Biochemist: A glutamate on one strand of the target, a YtkA-like domain-containing protein, forms a salt bridge with the starting nanobody. These are the sequences, each numbered sequentially rather than by an antibody scheme.

Target: MKKNKFHASTLWTTALFLLLPLSIIAAESGIEATQGKSWKSAAGKFRVSYSSELEPIIINQIHHWILHLETIDGEPVPDAEIIVTGGMPAHNHGLPTSPRSTQYLGNGDYQIEGMRFHMAGYWEITVTINTGGVSDMVLIPLEL

Starting nanobody: EVQLVESGGGLVQAGGSLRLSCVASGITFGRRLMAWYRQPPGNERDWVATIARHITIPADSVKGRFTVSRDNAKNTLYLQMNSLEPEDTATYYCWDQQDDIWGQGTLVTVSS

Modelled complex:
Amino acid sequence: MKKNKFHASTLWTTALFLLLPLSIIAAESGIEATQGKSWKSAAGKFRVSYSSELEPIIINQIHHWILHLETIDGEPVPDAEIIVTGGMPAHNHGLPTSPRSTQYLGNGDYQIEGMRFHMAGYWEITVTINTGGVSDMVLIPLEL
Amino acid sequence: EVQLVESGGGLVQAGGSLRLSCVASGITFGRRLMAWYRQPPGNERDWVATIARHITIPADSVKGRFTVSRDNAKNTLYLQMNSLEPEDTATYYCWDQQDDIWGQGTLVTVSS
Repeated sequence: MKKNKFHASTLWTTALFLLLPLSIIAAESGIEATQGKSWKSAAGKFRVSYSSELEPIIINQIHHWILHLETIDGEPVPDAEIIVTGGMPAHNHGLPTSPRSTQYLGNGDYQIEGMRFHMAGYWEITVTINTGGVSDMVLIPLEL
Repeated sequence: EVQLVESGGGLVQAGGSLRLSCVASGITFGRRLMAWYRQPPGNERDWVATIARHITIPADSVKGRFTVSRDNAKNTLYLQMNSLEPEDTATYYCWDQQDDIWGQGTLVTVSS
């Protein structure tokens, strides 16, 4: 009676299928790739977070970020002018590109095109926020 | 483990000057975005001025009168306050953006 061993291999195949969805669940959004960090703005008006298209960020590869902008009370902020600049303090130079806010995505989310980091090391990204006659800023430390 | 300790508050006459200090420990001081806030008696805490590396930004209410600076060798943030007015009476706090840490505050009283 050898047919009982055939059923055991079928059950083994179904167990492998169930394990695959758990691996997909571990793939998280860009906000968790930033380790859930958010930053209060300097004048205390806003909170900023970001997610990167690249996880991890690859040196010299152009990519986009999604910036999330909300009030300190958690309300999404539409219609802001977002200016992204940055540089490496130790090397006294800026970003090799000029990133731009190109599209408002709703719910306080802004697409930032043209991110590129040409060197590994410590970067400081400055996000300047202009809306409703208010000007504010966030400094985001970044290790690549 | 970041600590911020303000000092230099006191009583000053209107038109006078005062320099506040904020000593930081547990950080690499010179790169962080740091700010001064103040809380007038019975009011909310208001932003005063920010420093990040070489860039300083004062609030409109203190522009031209207050100057923020830092001394990285002493791990100290300063607020130079000139042409003080009674409306400047408040508890002044220093703040570290990266870790969202506040000092205990130092009281400034401006008499008319």

Structural biologist: That is target Glu124, paired with binder Arg53. Every structure and outcome here is computed, and none is confirmed by experiment. Mutations are always in the binder, and each variant is built on the baseline, the best design so far.

Biochemist: Arg31 in CDR1 rests on target Tyr122, and Asp100 in CDR3 pairs with target Lys40. How does Arg31→Phe + Asp100→Asn compare with the baseline?

Structural biologist: It falls far short in predicted affinity, with no reliable pose. Losing the salt bridge may matter, but the mutations cannot be separated.

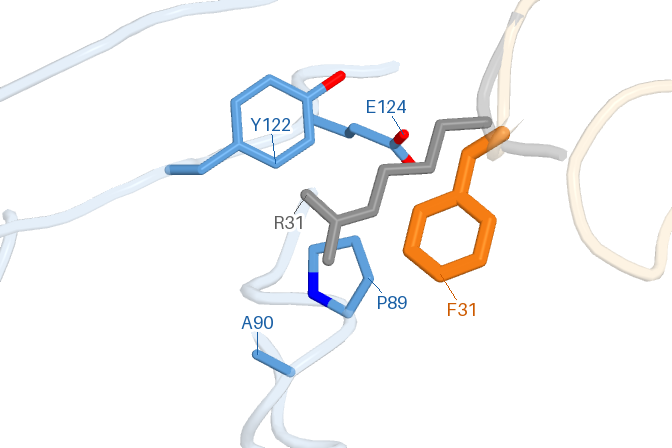
Arg31→Phe laid onto the baseline pose near target Tyr122 and Glu124, with old side chains gray, new ones orange and target residues blue. In every panel, a dashed line is a polar contact in that particular model; some don't hold up in repeat predictions, and the text doesn't count them.

Biochemist: Ala35 in CDR1 grazes target Ala42, and Ile57 in CDR2 grazes target Met137. Does Ala35→Tyr + Ile57→Gly improve binding?

Structural biologist: No, predicted binding drops sharply, and the placement is uncertain. Tyrosine may be too bulky, or glycine may loosen CDR2.

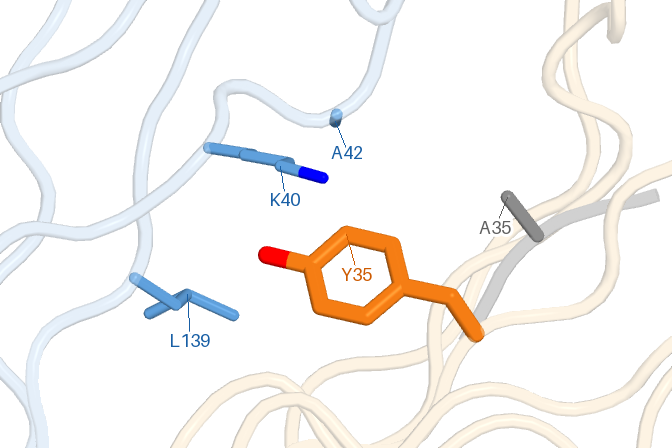
Ala35→Tyr near target Lys40, Ala42 and Leu139.

Biochemist: Next is Arg31→Lys + Leu33→Ile + Thr50→Ala. Besides Arg31 on target Tyr122, CDR1's Leu33 touches target Ala42, Met137 and Leu139, and CDR2's Thr50 touches Ala42. Is binding retained?

Structural biologist: It is predicted to fall short, with no dependable pose. Even conservative swaps alter shape, which may spoil a close fit.

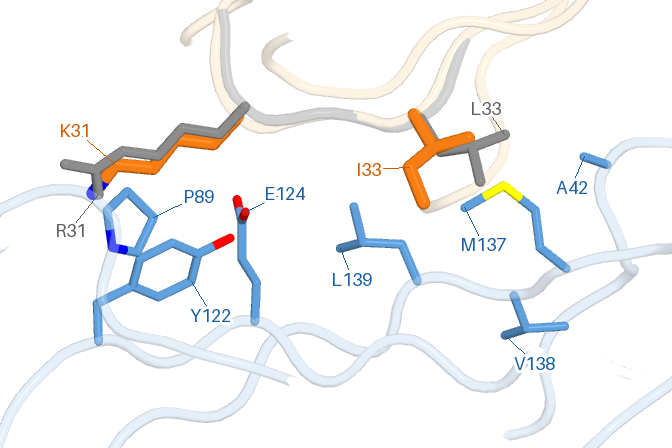
Leu33→Ile and Arg31→Lys laid onto the baseline pose near target Tyr122, Met137 and Leu139.

Biochemist: Arg53 in CDR2 meets target Pro89 and Glu124. Gln98 in CDR3 touches target Pro141, and its backbone hydrogen-bonds to target Lys37. How does Arg53→Ser + Gln98→Phe compare?

Structural biologist: It far outperforms the baseline in the prediction and replaces it. Ser53 hydrogen-bonds to Glu124, while Phe98 keeps the old contacts and adds target Trp39. Aromatic packing may outweigh the lost salt bridge, though neither mutation is tested alone.

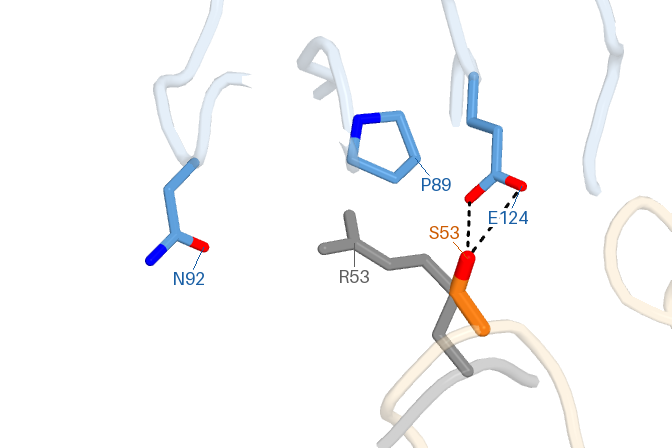
Arg53→Ser near target Pro89, Asn92 and Glu124.

Biochemist: Does Ile57→Leu + Phe98→Arg improve binding? It alters the light touch on target Met137 and the ring against target Trp39 and Pro141.

Structural biologist: No, modelled binding declines steeply, without a trustworthy pose. Arginine may suit that nonpolar patch poorly, or leucine may be at fault.

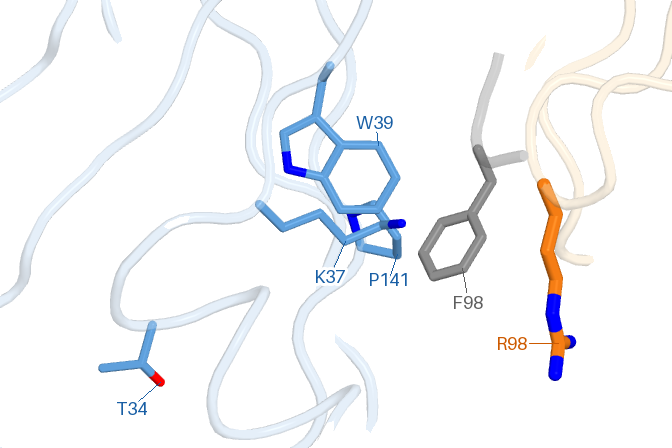
Phe98→Arg near target Lys37, Trp39 and Pro141.

Biochemist: Ala35→Gly + Phe98→Leu changes that same ring and the alanine grazing target Ala42. Does it exceed, retain or fall short of baseline binding?

Structural biologist: It is expected to fall far short, and its placement is unresolved. Leucine may fill the patch less well, or glycine may destabilize the binder's strand.

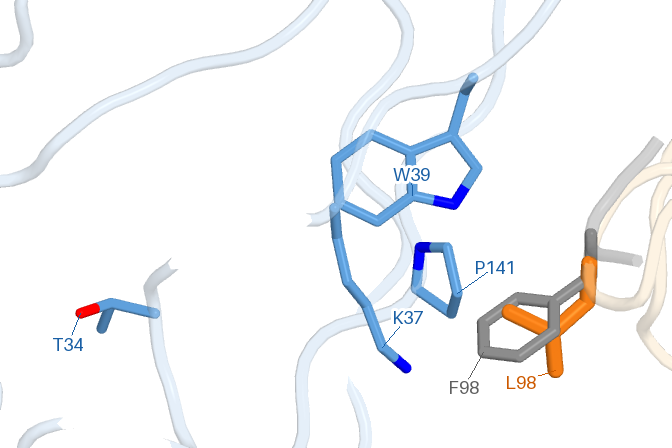
Phe98→Leu near target Lys37, Trp39 and Pro141.

Biochemist: Arg31 now pairs with target Glu143, besides touching target Tyr122 and hydrogen-bonding to it through the backbone. Thr50 still meets target Ala42. How does Arg31→Asn + Thr50→Pro compare?

Structural biologist: Predicted affinity is far lower, and no convincing pose emerges. Asparagine cannot keep the salt bridge, and proline could distort the backbone.

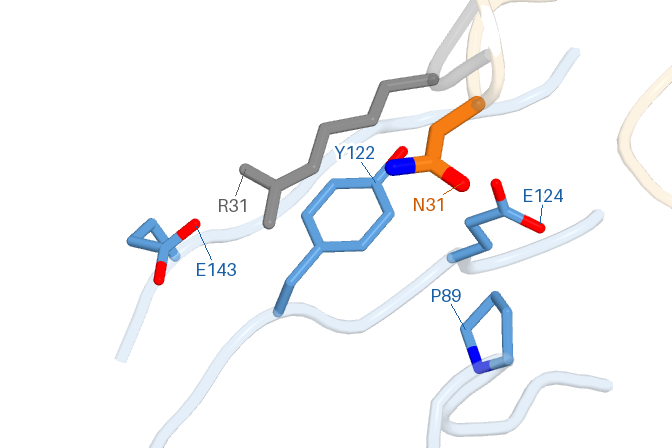
Arg31→Asn near target Tyr122, Glu124 and Glu143.

Biochemist: Gly30 in CDR1 brushes target Glu124. Gln97 in CDR3 touches target Trp39 and hydrogen-bonds to the backbone of target Leu139. Is Gly30→Arg + Gln97→Leu an improvement?

Structural biologist: No, computed binding is much weaker, with the pose in doubt. Leucine's side chain cannot make that hydrogen bond, and arginine may not fit in glycine's place.

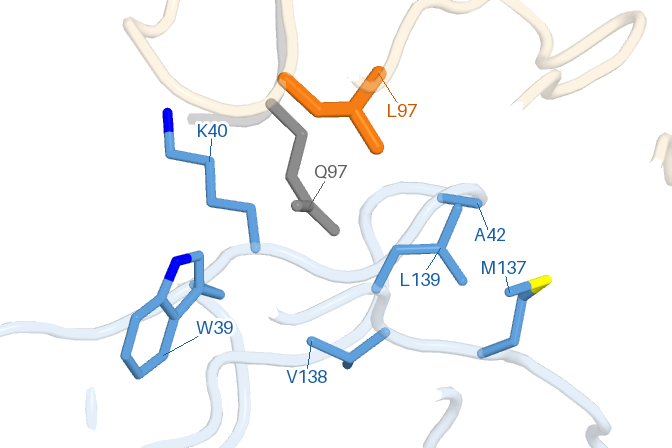
Gln97→Leu near target Trp39, Ala42 and Leu139.

Biochemist: Consider Ala52→His + Gln97→Met + Phe98→Arg. Ala52 in CDR2 just reaches target Leu139, Gln97 meets target Trp39 and Leu139, and Phe98 meets target Lys37, Trp39 and Pro141. Where does this variant stand?

Structural biologist: It exceeds the baseline in predicted binding and takes its place. The pose shifts: His52 lies against target Thr126 and Met137, and Met97 against target Ser41, Ala42 and Leu139. Arg98 reaches target Pro89 and forms a salt bridge with Glu124.

Elsewhere, binder Ile57 gains target Ser135 and Met137, and binder Trp47 gains target Lys45. Binder Leu33 leaves Ala42 and Leu139, and binder Tyr37 loses its hydrogen bond to target Gly44. Arg98 appeared in an earlier, weaker variant, so its value probably depends on the accompanying residues and this pose.

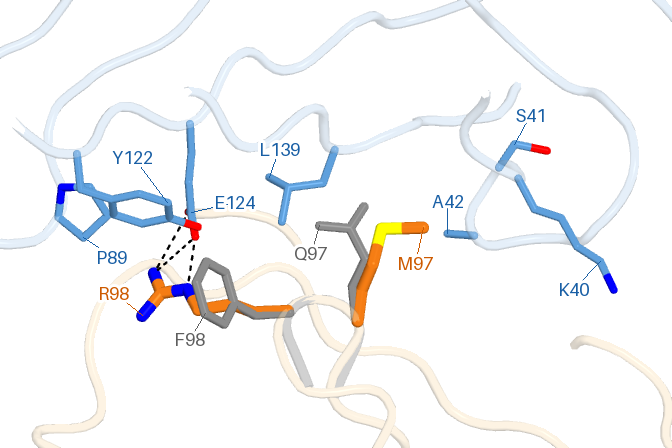
Gln97→Met and Phe98→Arg near target Ala42, Glu124 and Leu139, with the old binder laid onto the new pose.

Biochemist: Leu33 now rests on target Met137, and Thr50 skims target Ala42 and Met137. How does Leu33→Gly + Thr50→Ala compare?

Structural biologist: It trails far behind in predicted affinity and binds in a different modelled pose. The Gly33 backbone hydrogen-bonds to target Glu124, and Ala50 touches Met137. These apparently cannot replace leucine's nonpolar cover.

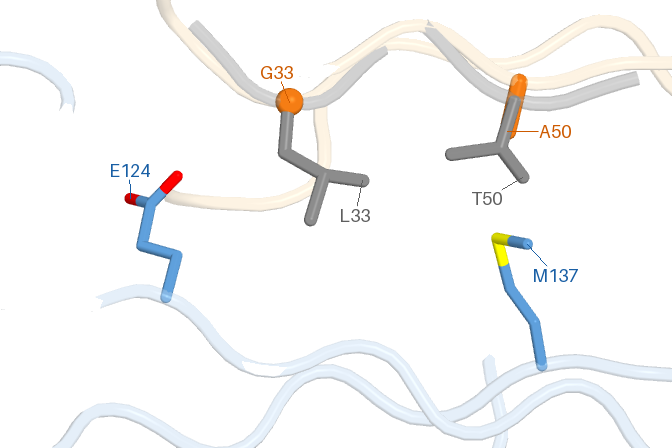
Leu33→Gly and Thr50→Ala near target Glu124 and Met137, with the old binder laid onto the new pose.

Biochemist: Does Met97→Ser + Arg98→Ile improve binding? Met97 covers target Ser41, Ala42 and Leu139, and Arg98 meets target Pro89 and Glu124.

Structural biologist: No, predicted binding declines. Ser97 only brushes Leu139, and Ile98 moves to Leu139 and target Pro141. As the pose shifts, binder Leu33 gains contacts, but binder Trp47, Ile55 and Ile57 lose some. The extra packing seemingly cannot make up for the methionine and the salt bridge.

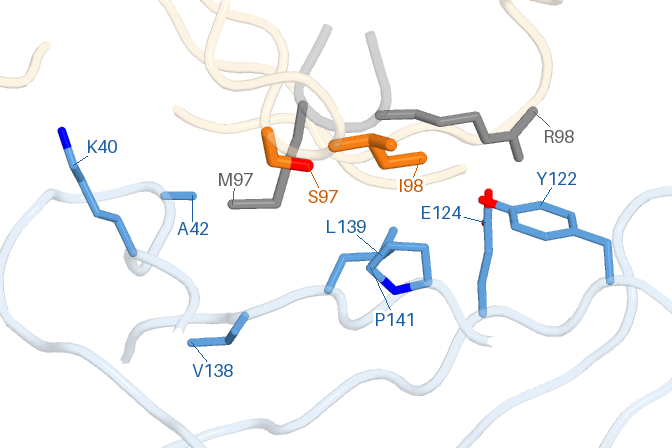
Arg98→Ile and Met97→Ser near target Ala42, Glu124, Leu139 and Pro141.

Biochemist: In CDR2, His54 has no consistent partner, while Ile57 lies along target Ser135, Asp136 and Met137. Does His54→Glu + Ile57→Leu retain binding?

Structural biologist: It falls far short in the prediction, lacking a credible pose. Both variants carrying Leu57 fare badly, hinting that isoleucine's branching matters, although each has another mutation.

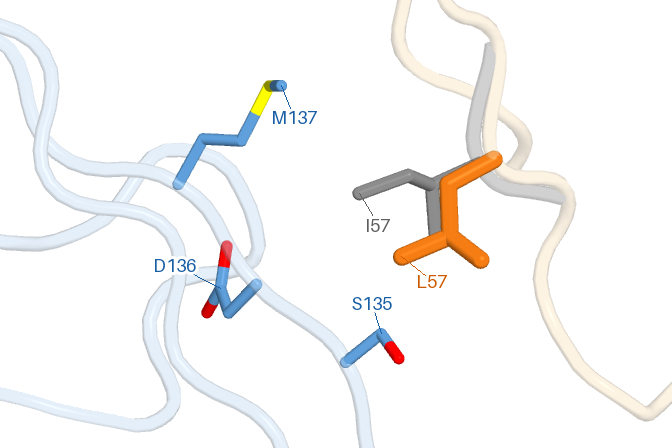
Ile57→Leu laid onto the baseline pose near target Ser135, Asp136 and Met137.

Biochemist: Neither Phe29 nor Arg31 in CDR1 keeps in contact with the target in this pose. How does Phe29→Leu + Arg31→Thr compare?

Structural biologist: It outperforms the baseline in predicted affinity, and both mutations carry forward. Neither new residue makes a lasting contact, so contacts do not explain the gain.

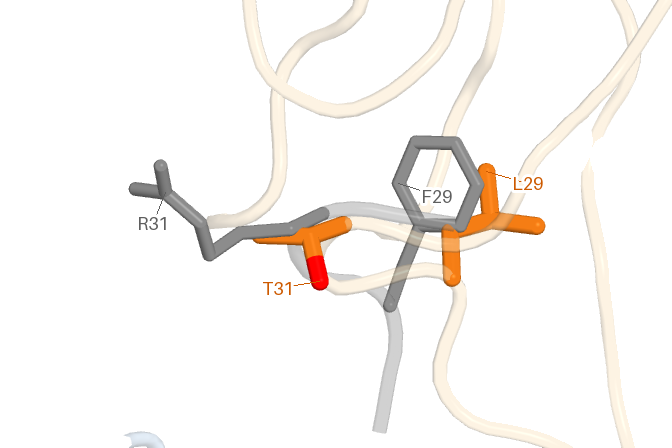
Arg31→Thr and Phe29→Leu, with no target residue close enough to be drawn.

Biochemist: Ile55 in CDR2 touches target Met137, and Asp100 now has no regular partner. Does Ile55→Val + Asp100→Ser improve binding?

Structural biologist: No, modelled binding is much weaker and the pose changes. Neither new residue stays in touch with the target. Valine may be too short to reach Met137, though losing the aspartate could act indirectly.

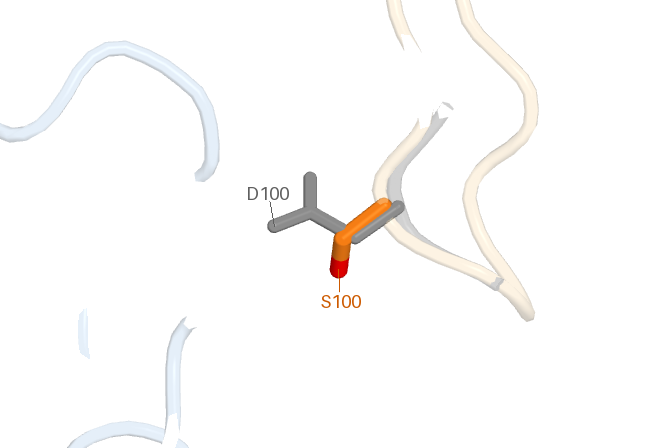
Asp100→Ser, with the old binder laid onto the new pose and no target residue close enough to be drawn.

Biochemist: With Leu33 on target Met137 and Thr50 skimming target Ala42 and Met137, does Leu33→Val + Thr50→Arg retain binding?

Structural biologist: It is predicted to fall far short, with no clear placement. Valine has less reach, and arginine brings bulk and charge to a largely nonpolar spot.

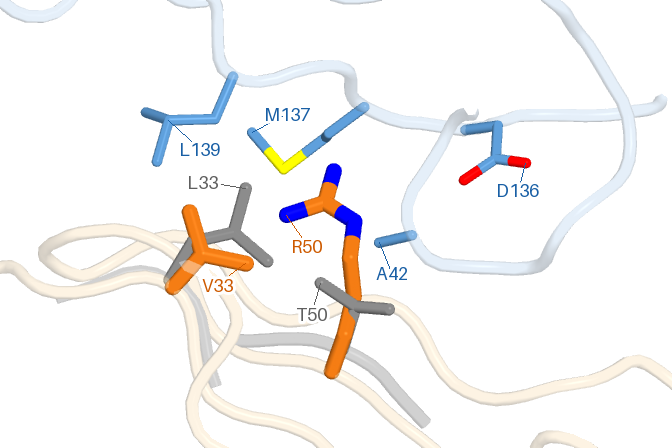
Thr50→Arg and Leu33→Val laid onto the baseline pose near target Ala42, Met137 and Leu139.

Biochemist: How does Leu33→Asn + Ile57→Phe + Arg98→Pro compare? Leu33 meets target Met137, Ile57 spans target Ser135 to Met137, and Arg98 meets target Pro89 and Glu124.

Structural biologist: Computed affinity is far lower, in a different pose. Asn33 hydrogen-bonds to Glu124 and touches target Leu139, Phe57 moves to target Thr85, and Pro98 merely grazes Glu124 and Leu139. Giving up both the salt bridge and these Met137 contacts is the likely cost.

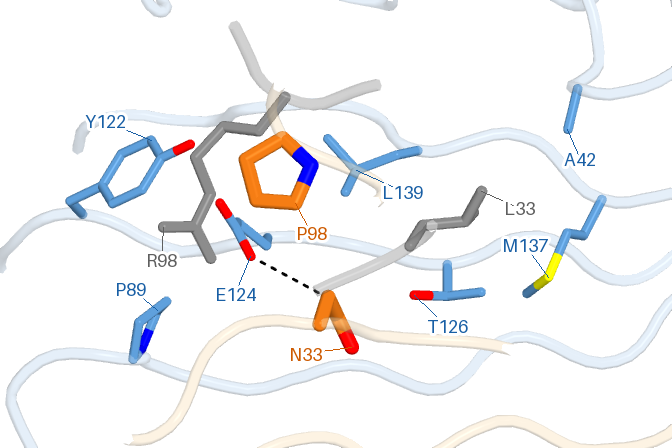
Arg98→Pro and Leu33→Asn near target Pro89, Glu124, Met137 and Leu139.

Biochemist: Does Leu33→Ile + Thr50→Arg, again changing the residues beside target Met137 and Ala42, improve binding?

Structural biologist: No, predicted binding declines sharply, and the pose is unsettled. Arg50 may crowd the site, but every variant altering Thr50 fares worse, as does every one altering Leu33, and neither changes alone.

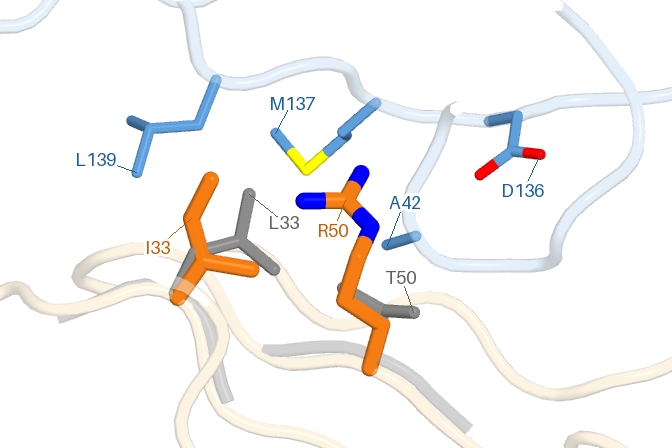
Thr50→Arg and Leu33→Ile laid onto the baseline pose near target Ala42, Met137 and Leu139.

Biochemist: Which design is best overall?

Structural biologist: The one carrying Phe29→Leu + Arg31→Thr + Ala52→His + Arg53→Ser + Gln97→Met + Gln98→Arg. It is predicted to bind far better than the start, with a confidently modelled interface.

Final nanobody: EVQLVESGGGLVQAGGSLRLSCVASGITLGTRLMAWYRQPPGNERDWVATIHSHITIPADSVKGRFTVSRDNAKNTLYLQMNSLEPEDTATYYCWDMRDDIWGQGTLVTVSS

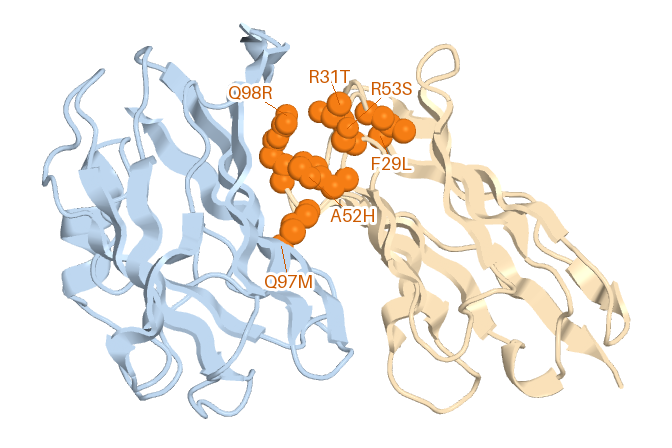
The final complex, with the target pale blue, the binder pale orange and side chains that differ from the start as orange spheres.

Biochemist: What does this target want from a binder?

Structural biologist: The predictions favor enclosing target Met137 with nonpolar side chains at binder Leu33, Ile55 and Ile57, joined by the His52 ring, which also meets target Thr126. At the target's loop, binder Tyr37 hydrogen-bonds to the Ala42 backbone, binder Trp95 rests on Ala42, and binder Trp47 covers Ala43 and Lys45. Binder position 97 seems to suit a long, flexible methionine reaching from that loop to target Leu139, and position 98, in this pose, an arginine paired with target Glu124.

The predictions argue against shrinking or reshaping the aliphatic residues around Met137, putting arginine or proline at binder position 50, and replacing Ala35. Since mutations always come in groups, these preferences remain inferences.